User: The target is a DUF370 domain-containing protein from Caldanaerobius.

Target sequence: MFLHLVETKDIALKDVIAILDIDSFNNAECNIELLRHALINGRVEKLSDEESKSVIIANVDGKQVVYFSPFSSITLYKRAYIVDELNIL

Starting nanobody sequence: EVQLVESGGGLVQAGESLRLSCAASGSIKKVLFMGWYRQPPGKQREGVAAINTGGSTVYAESVKGRFAISKANAKNTVYLQMNSLRPEDTAVYYCKVYTRKAIYWGQGTQVTVSS

Co-folded model of the target and the binder:
């Protein structure tokens, strides 16, 4: 099962660790150590030229990746929920 | 539009220190985090350190304890203090700024550490 991020990017739902609202990432209590592997190894991708509204943390083939998405975290959770509710394999 | 300008690179002896600076030529808003990356000769670009808006920092294991990232509150400036330099620290060093709207790279500054 796949989560559609942008027209040219899908990700397997099993690879998604978390979807965060972008403001949570800026929170003074946000410890970026949990993103260290992605940040240090340059596995950070901005999915669109539009302003980012959410952060997707994933583990793809054993490597931590961070995506900046133009969709809200609520929108992305709804997409993931709809796929699961429809029992799509 | 916005340009990131690195400074402070040069040729130094092993064991010496350098301080890199990265300043924006214009206004950058909605910053998420800033970082330093380097590209050693003939190798892929690798991350060195990053700092978020709240001051939380991360470091590559190879530089932890020797390098320190910091920022200047009012100027959108990020610094990299590099102590106890080694020949393997030789690289072009780039600053990178992640914002909600865009990701900016600097042009790079050469650091060469001789034995």
């Amino acid at each position: 099962m796949f989560l559609h991020l942008v027209e040219t990017k899908d990700i397997a739902l099993k690879d998604v660790i978390a979807i965060l609202d972008i403001d949570s990432f800026n929170n003074a209590e946000c410890n970026i150590e949990l993103l260290r592997h992605a940040l240090i190894n340059g596995r950070v991708e901005k999915l669109s030229d539009e302003e980012s509204k959410s952060v997707i943390i994933a583990n793809v083939d054993g490597k931590q990746v961070v995506y900046f998405s133009p969709f809200s975290s609520i929108t992305l959770y709804k997409r993931a929920y709809i796929v699961d509710e429809l029992n799509i394999l | 539009e916005v340009q990131l300008v690195e400074s402070g690179g040069g040729l130094v002896q092993a064991g010496e220190s350098l301080r890199l600076s990265c300043a924006a030529s214009g206004s950058i808003k909605k910053v998420l985090f800033m970082g330093w990356y380097r590209q050693p000769p003939g190798k892929q670009r690798e991350g060195v350190a990053a700092i978020n808006t709240g001051g939380s920092t991360v470091y590559a294991e190879s530089v932890k304890g020797r390098f320190a990232i910091s920022k200047a509150n009012a100027k959108n400036t990020v610094y990299l203090q590099m102590n106890s330099l080694r020949p393997e620290d030789t690289a072009v060093y780039y600053c990178k700024v992640y914002t909600r709207k865009a990701i900016y790279w600097g042009q790079g500054t050469q650091v060469t550490v001789s034995s």

Advisor: Every structure and outcome here is a computer prediction of binding, with nothing measured experimentally.

User: The first round makes K30G and T53K in the binder, numbered sequentially along the chain. K30 in CDR1 forms a salt bridge with the target's E51, and T53 in CDR2 grazes the target's N26. What happens?

Advisor: The prediction is essentially unchanged, so the starting design stays. G30 has no lasting contact with the target, while K53 rests against N26. The salt bridge may be dispensable, or the new contact may offset its loss.

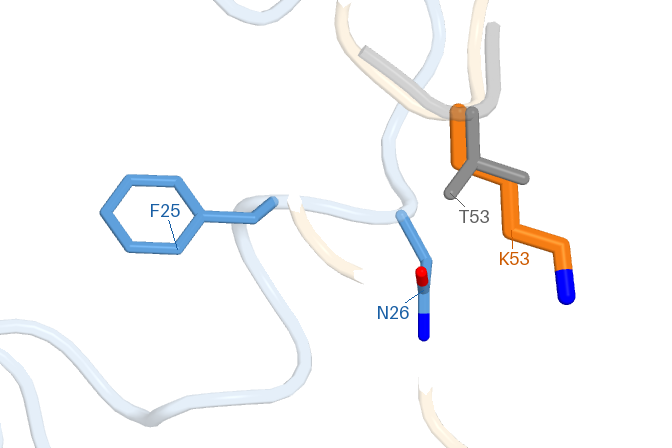
T53K is shown near the target's F25 and N26, with the old side chain gray, the new one orange and target residues blue. Here and below, any dashes link polar atoms that lie close in one sampled model; a bond that most other predictions lack is treated as absent in the text.

User: What about Y98F? The binder's Y98, in CDR3, lies against V44 and F68 on the target's strands.

Advisor: It is predicted to be harmless, but brings no gain and is not kept. F98 touches the same residues, and the binder's V31 backbone gains a hydrogen bond to the target's N26. The ring seems to serve this hydrophobic patch with or without its hydroxyl.

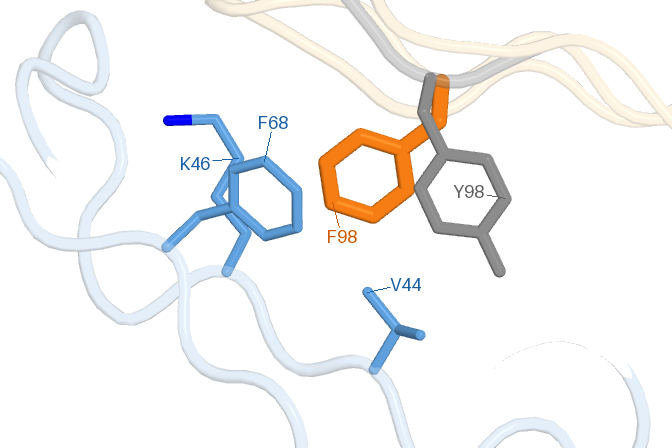
Y98F is shown with the target's V44, K46 and F68.

User: Next come G54K and V58T in CDR2. G54 has no stable contact, while V58 sits against the target's helical residues I32, E33 and R36.

Advisor: This is a better predicted binder and becomes the best design so far. K54 reaches the target's N27, and T58 keeps valine's contacts while adding a hydrogen bond to E33. The binder's L32, F33 and A60 also gain contact with the target's N26, I32 and I40, respectively. The broader contact may explain the gain, though neither substitution can be credited alone.

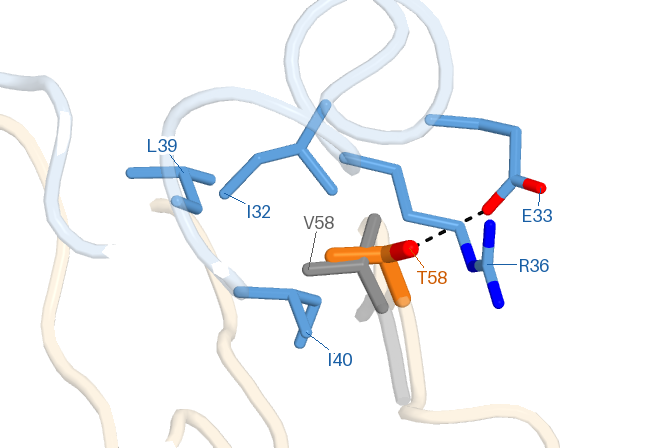
V58T is shown with the target's I32, E33, R36, L39 and I40.

User: On that design, how does T53S fare? T53 still only brushes the target's N26.

Advisor: It comes out level in the prediction, and T53 stays. S53 makes a hydrogen bond to N26, but such a bond may gain little if it merely replaces bonds to water.

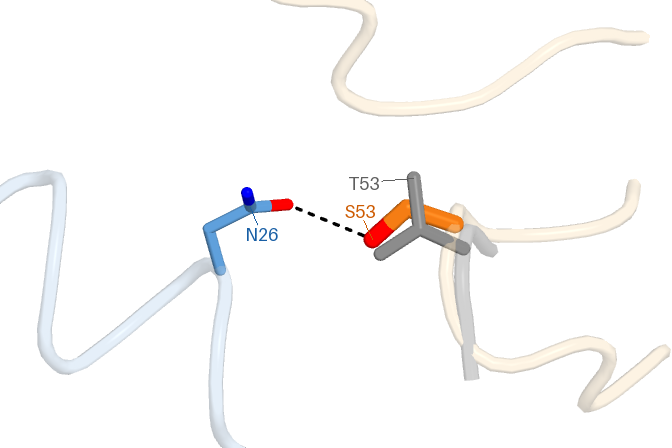
T53S is shown beside the target's N26.

User: What does F33Y do? The binder's F33, in CDR1, nestles against the target's I32, L39 and F68.

Advisor: The modelled interface improves, and Y33 is carried forward. Its ring meets the target's F25, L39 and F68. The backbones of the binder's V31 and L32 gain hydrogen bonds to the target's N26, and the binder's N52 bonds to the F25 backbone, although L32 and A60 lose their packing against N26 and I40. Tyrosine may preserve the aromatic fit while settling the nearby loops differently.

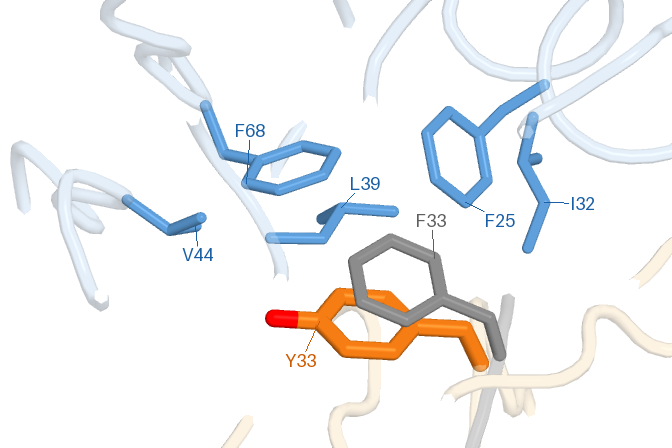
F33Y is shown among the target's F25, I32, L39, V44 and F68.

User: Now Y98F is paired with I103V in CDR3. Here Y98 touches the target's V44 and F68 and hydrogen-bonds to its K46 backbone, while I103 hardly reaches K46.

Advisor: The pair comes out ahead in the prediction and joins the best design so far. F98 lies against V44, K46 and F68, and V103 also meets K46. The binder's K101 backbone gains a hydrogen bond to K46, and its T58 reaches the target's L39, while its K54 leaves N27. CDR3 probably sits closer to the target's strand. Y98F made no difference earlier, which hints at a role for I103V, but the two may act together.

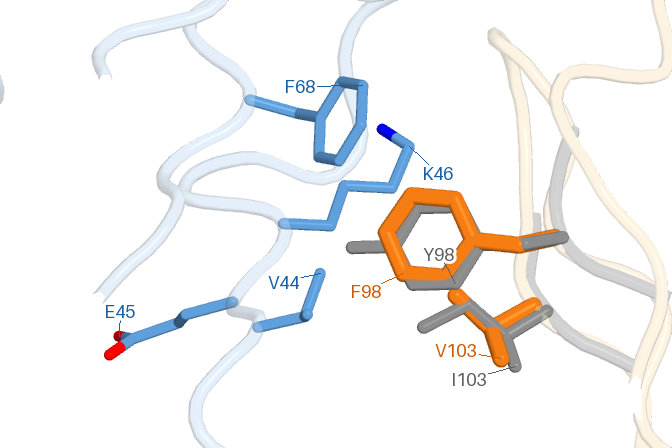
Y98F and I103V are shown with the target's V44, E45, K46 and F68.

User: What about N52E with F98Y? The binder's N52, in CDR2, bonds to the target's F25 backbone and touches its I32, and F98 covers the target's V44, K46 and F68.

Advisor: This is a far poorer predicted binder and is dropped. No reliable bound arrangement emerges, so there are no contacts to explain it. Since tyrosine was acceptable at 98 before, suspicion falls on E52, which adds a charge and cannot donate a hydrogen bond as asparagine can. This round does not separate the two, however.

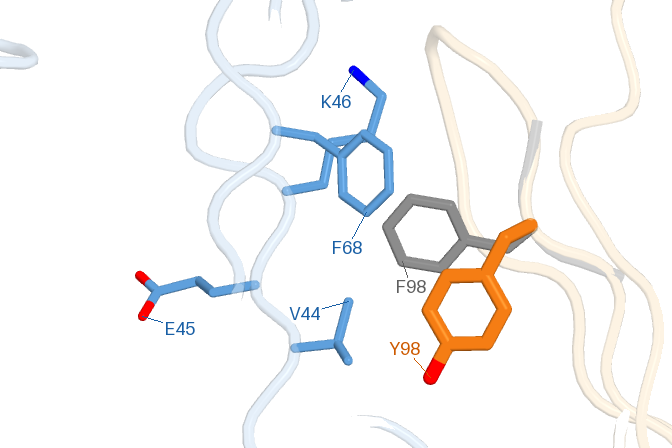
F98Y is shown with the variant overlaid on the earlier design's pose, beside the target's V44, E45, K46 and F68.

User: And Y33V? The binder's Y33 currently rests on the target's F25 and L39.

Advisor: It is predicted to be very harmful, so Y33 stays. The binder can no longer be placed with confidence. Valine is probably too short to cover the hydrophobic surface that an aromatic ring reaches.

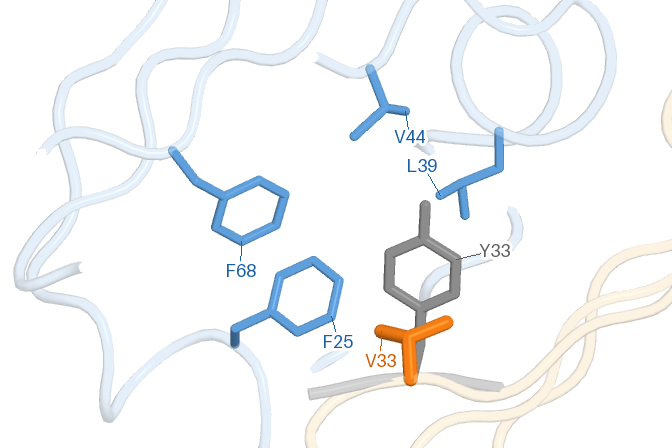
Y33V is shown overlaid on the earlier design's pose, with the target's F25, L39, V44 and F68.

User: The next round makes T58Q. The binder's T58 touches the target's I32, R36 and L39 and hydrogen-bonds to its E33.

Advisor: It comes out far behind in the prediction and is discarded. There is no dependable pose to inspect, but the longer, flexible, polar glutamine may fit poorly where a compact side chain lies against the helix.

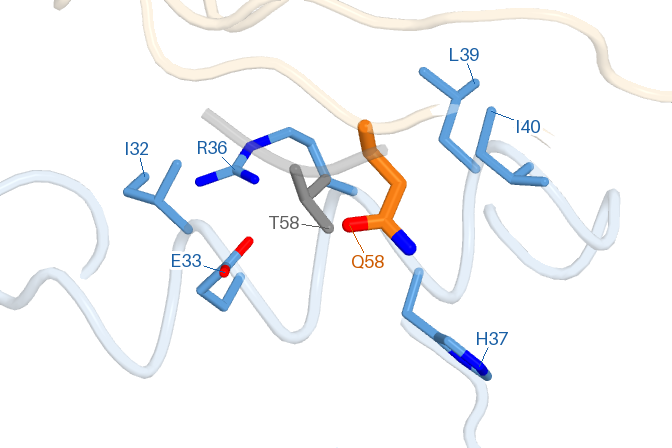
T58Q is shown with the target's I32, E33, R36, H37, L39 and I40.

User: What if that same threonine, with its helix contacts and its bond to the target's E33, undergoes T58S?

Advisor: The modelled interface deteriorates sharply, and T58 remains. S58 still bonds to E33 and touches the target's I32 and R36, but loses L39. Serine keeps threonine's hydroxyl and lacks its methyl group, suggesting that the branched shape matters more than the hydrogen bond.

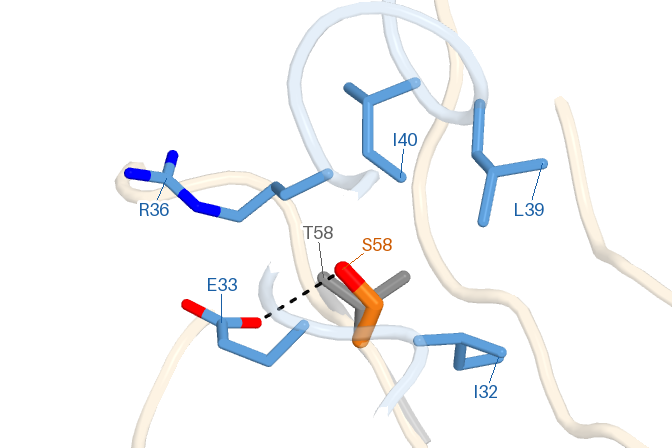
T58S is shown with the target's I32, E33, R36, L39 and I40.

User: How about R100M in CDR3? R100 lies against the target's I22 and E51 and forms a salt bridge with its D23, along with backbone hydrogen bonds to its K46 and S52.

Advisor: The result is a much poorer predicted binder, so R100 is retained. No trustworthy pose is found. Methionine is long but has neither arginine's charge nor its side-chain hydrogen-bond donors, so losing the D23 salt bridge plausibly unsettles the loop's other contacts.

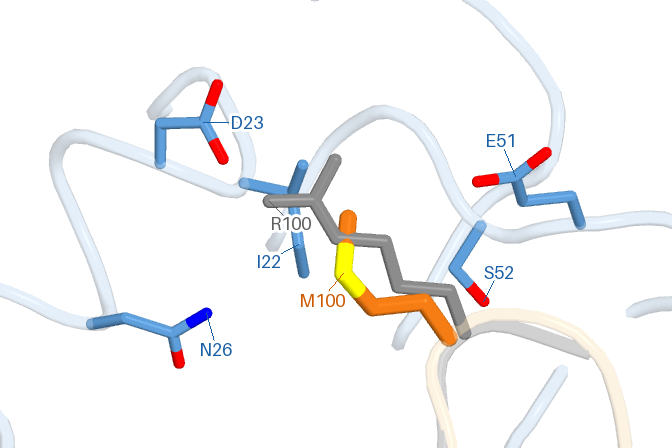
R100M is shown with the target's I22, D23, N26, E51 and S52.

User: Next are Y33F and N52V together. Y33 contacts the target's F25 and L39, while N52 bonds to the F25 backbone and touches the target's I32.

Advisor: They come out behind in the prediction and are not kept. F33 meets the target's L39 and V44, and V52 keeps I32 without the hydrogen bond. The binder's V31, L32 and T53 all lose backbone bonds to the target's N26, though K54 and T58 gain contact with the target's N27 and I40. The lost polar contacts may be the cost, but this round alone cannot assign it to either substitution.

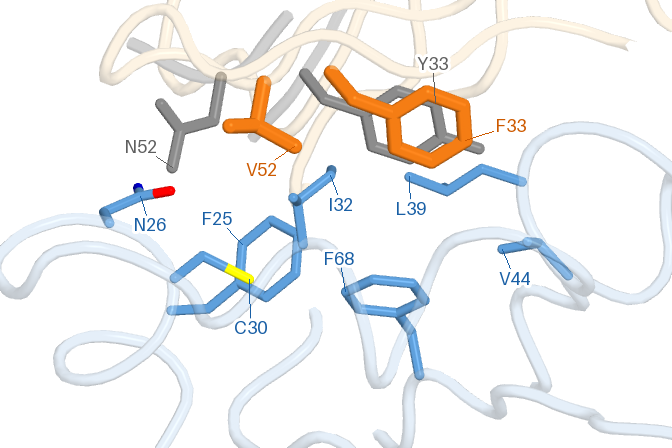
Y33F and N52V are shown with the target's F25, N26, C30, I32, L39, V44 and F68.

User: What does V103Y do? The binder's V103 leans on the target's K46.

Advisor: It is predicted to be strongly harmful, and V103 stays. The bound arrangement becomes uncertain. A bulky ring may crowd CDR3 away from the strand, in a space that accommodates valine or isoleucine.

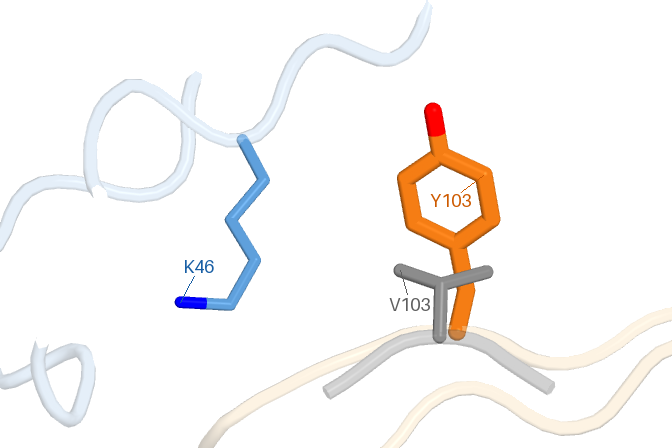
V103Y is shown beside the target's K46.

User: And Y33F by itself, changing the ring that lies on the target's F25 and L39?

Advisor: It is predicted to be harmless, with no advantage, so Y33 remains. F33 touches the target's I32, L39 and F68, and the binder's K54 regains the target's N27. Either ring serves here, so tyrosine's earlier edge apparently depends on the surrounding sequence. This also points to N52V as the likely liability when the two were combined.

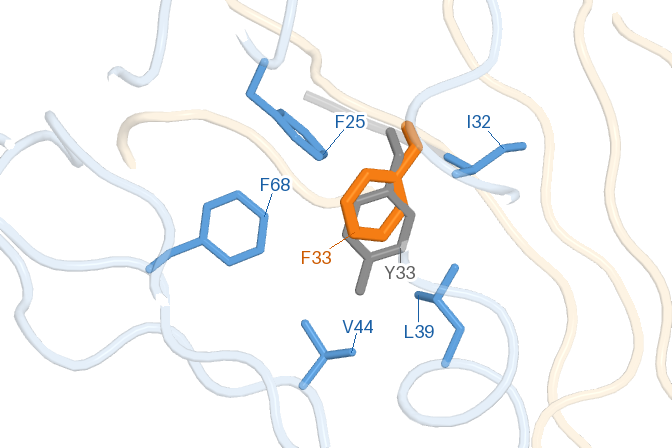
Y33F is shown among the target's F25, I32, L39, V44 and F68.

User: What about K30N and L32S in CDR1? K30 contacts the target's E51 and forms a salt bridge with it. L32 sits against the target's I22, F25 and F68, with a backbone bond to its N26.

Advisor: The pair falls far behind in the prediction and is dropped. No convincing pose remains. Putting a small polar serine on that hydrophobic patch is the likelier cause, since an earlier pair removed K30 without a net penalty, but neither substitution is tested alone.

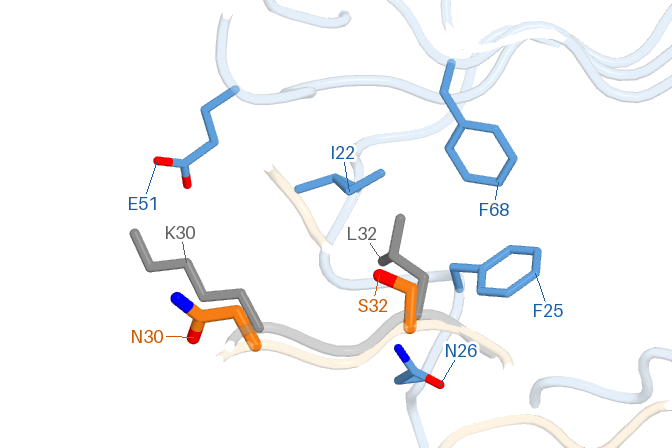
L32S and K30N are shown overlaid on the earlier design's pose, with the target's I22, F25, N26, E51 and F68.

User: Now T58V. The binder's T58 has its contacts with the target's I32, R36 and L39, and its hydrogen bond to E33.

Advisor: It is predicted to be helpful, giving a new best design so far. V58 lies against I32, E33 and R36 without that bond. The binder's Y33 gains the target's I32, and its N52 bonds to the target's E29 backbone. The binder's L32 trades contact with the target's F25 for N26, and the V31 and L32 backbone bonds to N26 disappear. Valine shares threonine's branched shape, which serine and glutamine lack, so shape seems to be what counts. The earlier gain from G54K with V58T may therefore have owed more to the lysine.

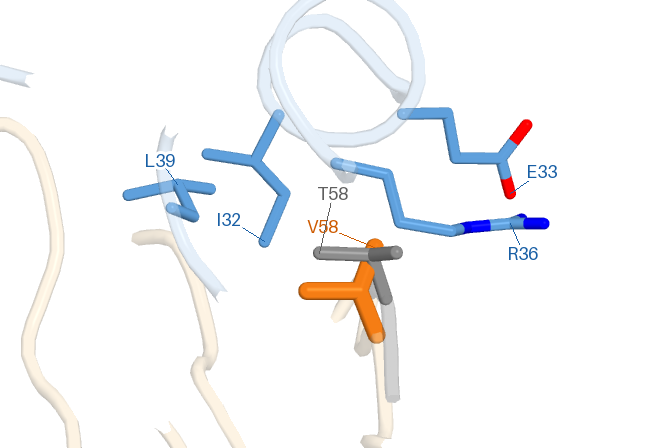
T58V is shown with the target's I32, E33, R36 and L39.

User: How does N52R fare on that design? The binder's N52 now hydrogen-bonds to the target's N31 and E29 backbone, and touches its I32.

Advisor: The modelled interface deteriorates greatly, so N52 stays. R52 gives up those partners to lie against the target's F25 and bond to its backbone. The binder's L32 and Y33 also gain F25 while losing N26 and I32, and K54 loses N27. A bond from the binder's Y37 to the target's L39 backbone does not compensate. Arginine is probably too long for asparagine's niche.

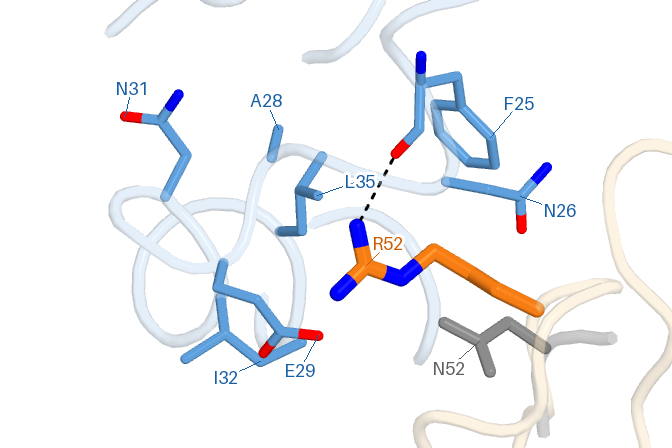
N52R is shown with the target's F25, N26, A28, E29, N31, I32 and L35.

User: What about L32F with I51V? The binder's L32 touches the target's I22, N26 and F68, and I51 in CDR2 just skims the target's I32.

Advisor: This is a poorer predicted binder and is not kept. Both new residues keep the same partners, so their contacts do not explain it. Elsewhere the binder's K30 and R100 lose packing against the target's E51 and I22, while its Y37 bonds to the target's L39 backbone. The larger ring may nudge its neighbors, though I51V could contribute.

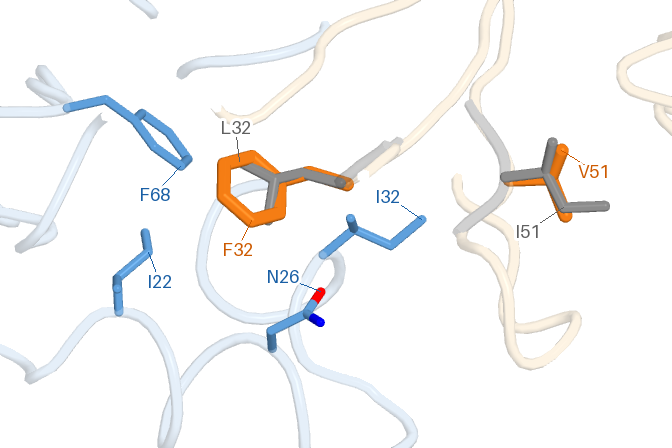
L32F and I51V are shown with the target's I22, N26, I32 and F68.

User: Which design is best overall, and what does this target want?

Advisor: The best comes from the T58V round and is a far better predicted binder than the start, with a confidently modelled interface. It carries F33Y, G54K, Y98F and I103V, with position 58 back at valine.

Final sequence: EVQLVESGGGLVQAGESLRLSCAASGSIKKVLYMGWYRQPPGKQREGVAAINTKGSTVYAESVKGRFAISKANAKNTVYLQMNSLRPEDTAVYYCKVFTRKAVYWGQGTQVTVSS

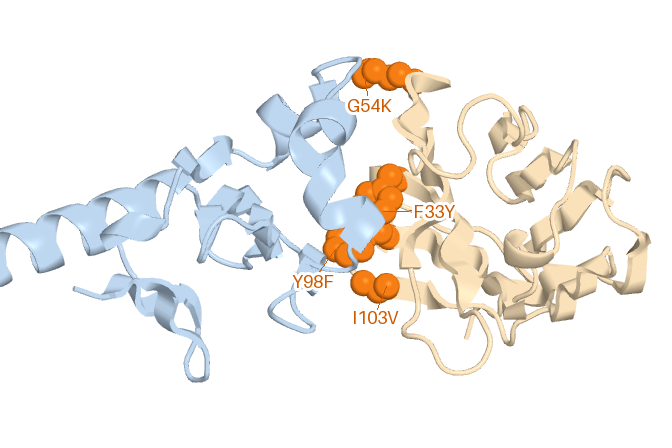
The whole final complex is shown with the target pale blue, the binder pale orange and the side chains that differ from the start as orange spheres.

The predictions favor a binder with aromatic rings at 33 and 98, covering the target's I32, L39, V44 and F68, and leucine at 32 against the target's I22 and F68. They favor compact, branched side chains at 58 and 103, with valine facing the target's helix at one and its K46 at the other. For polar contacts, they prefer asparagine at 52, bonding to the target's E29 and N31, and arginine at 100, paired with its D23. Lysine at 54, along the target's N27 to E29, may help too.

They disfavor removing the ring at 33 or the arginine at 100, serine or glutamine at 58, a bulky ring at 103, and probably any of the tested replacements at 32 and 52. On this surface, the predictions tend to reward a well-fitting side chain more than an extra hydrogen bond.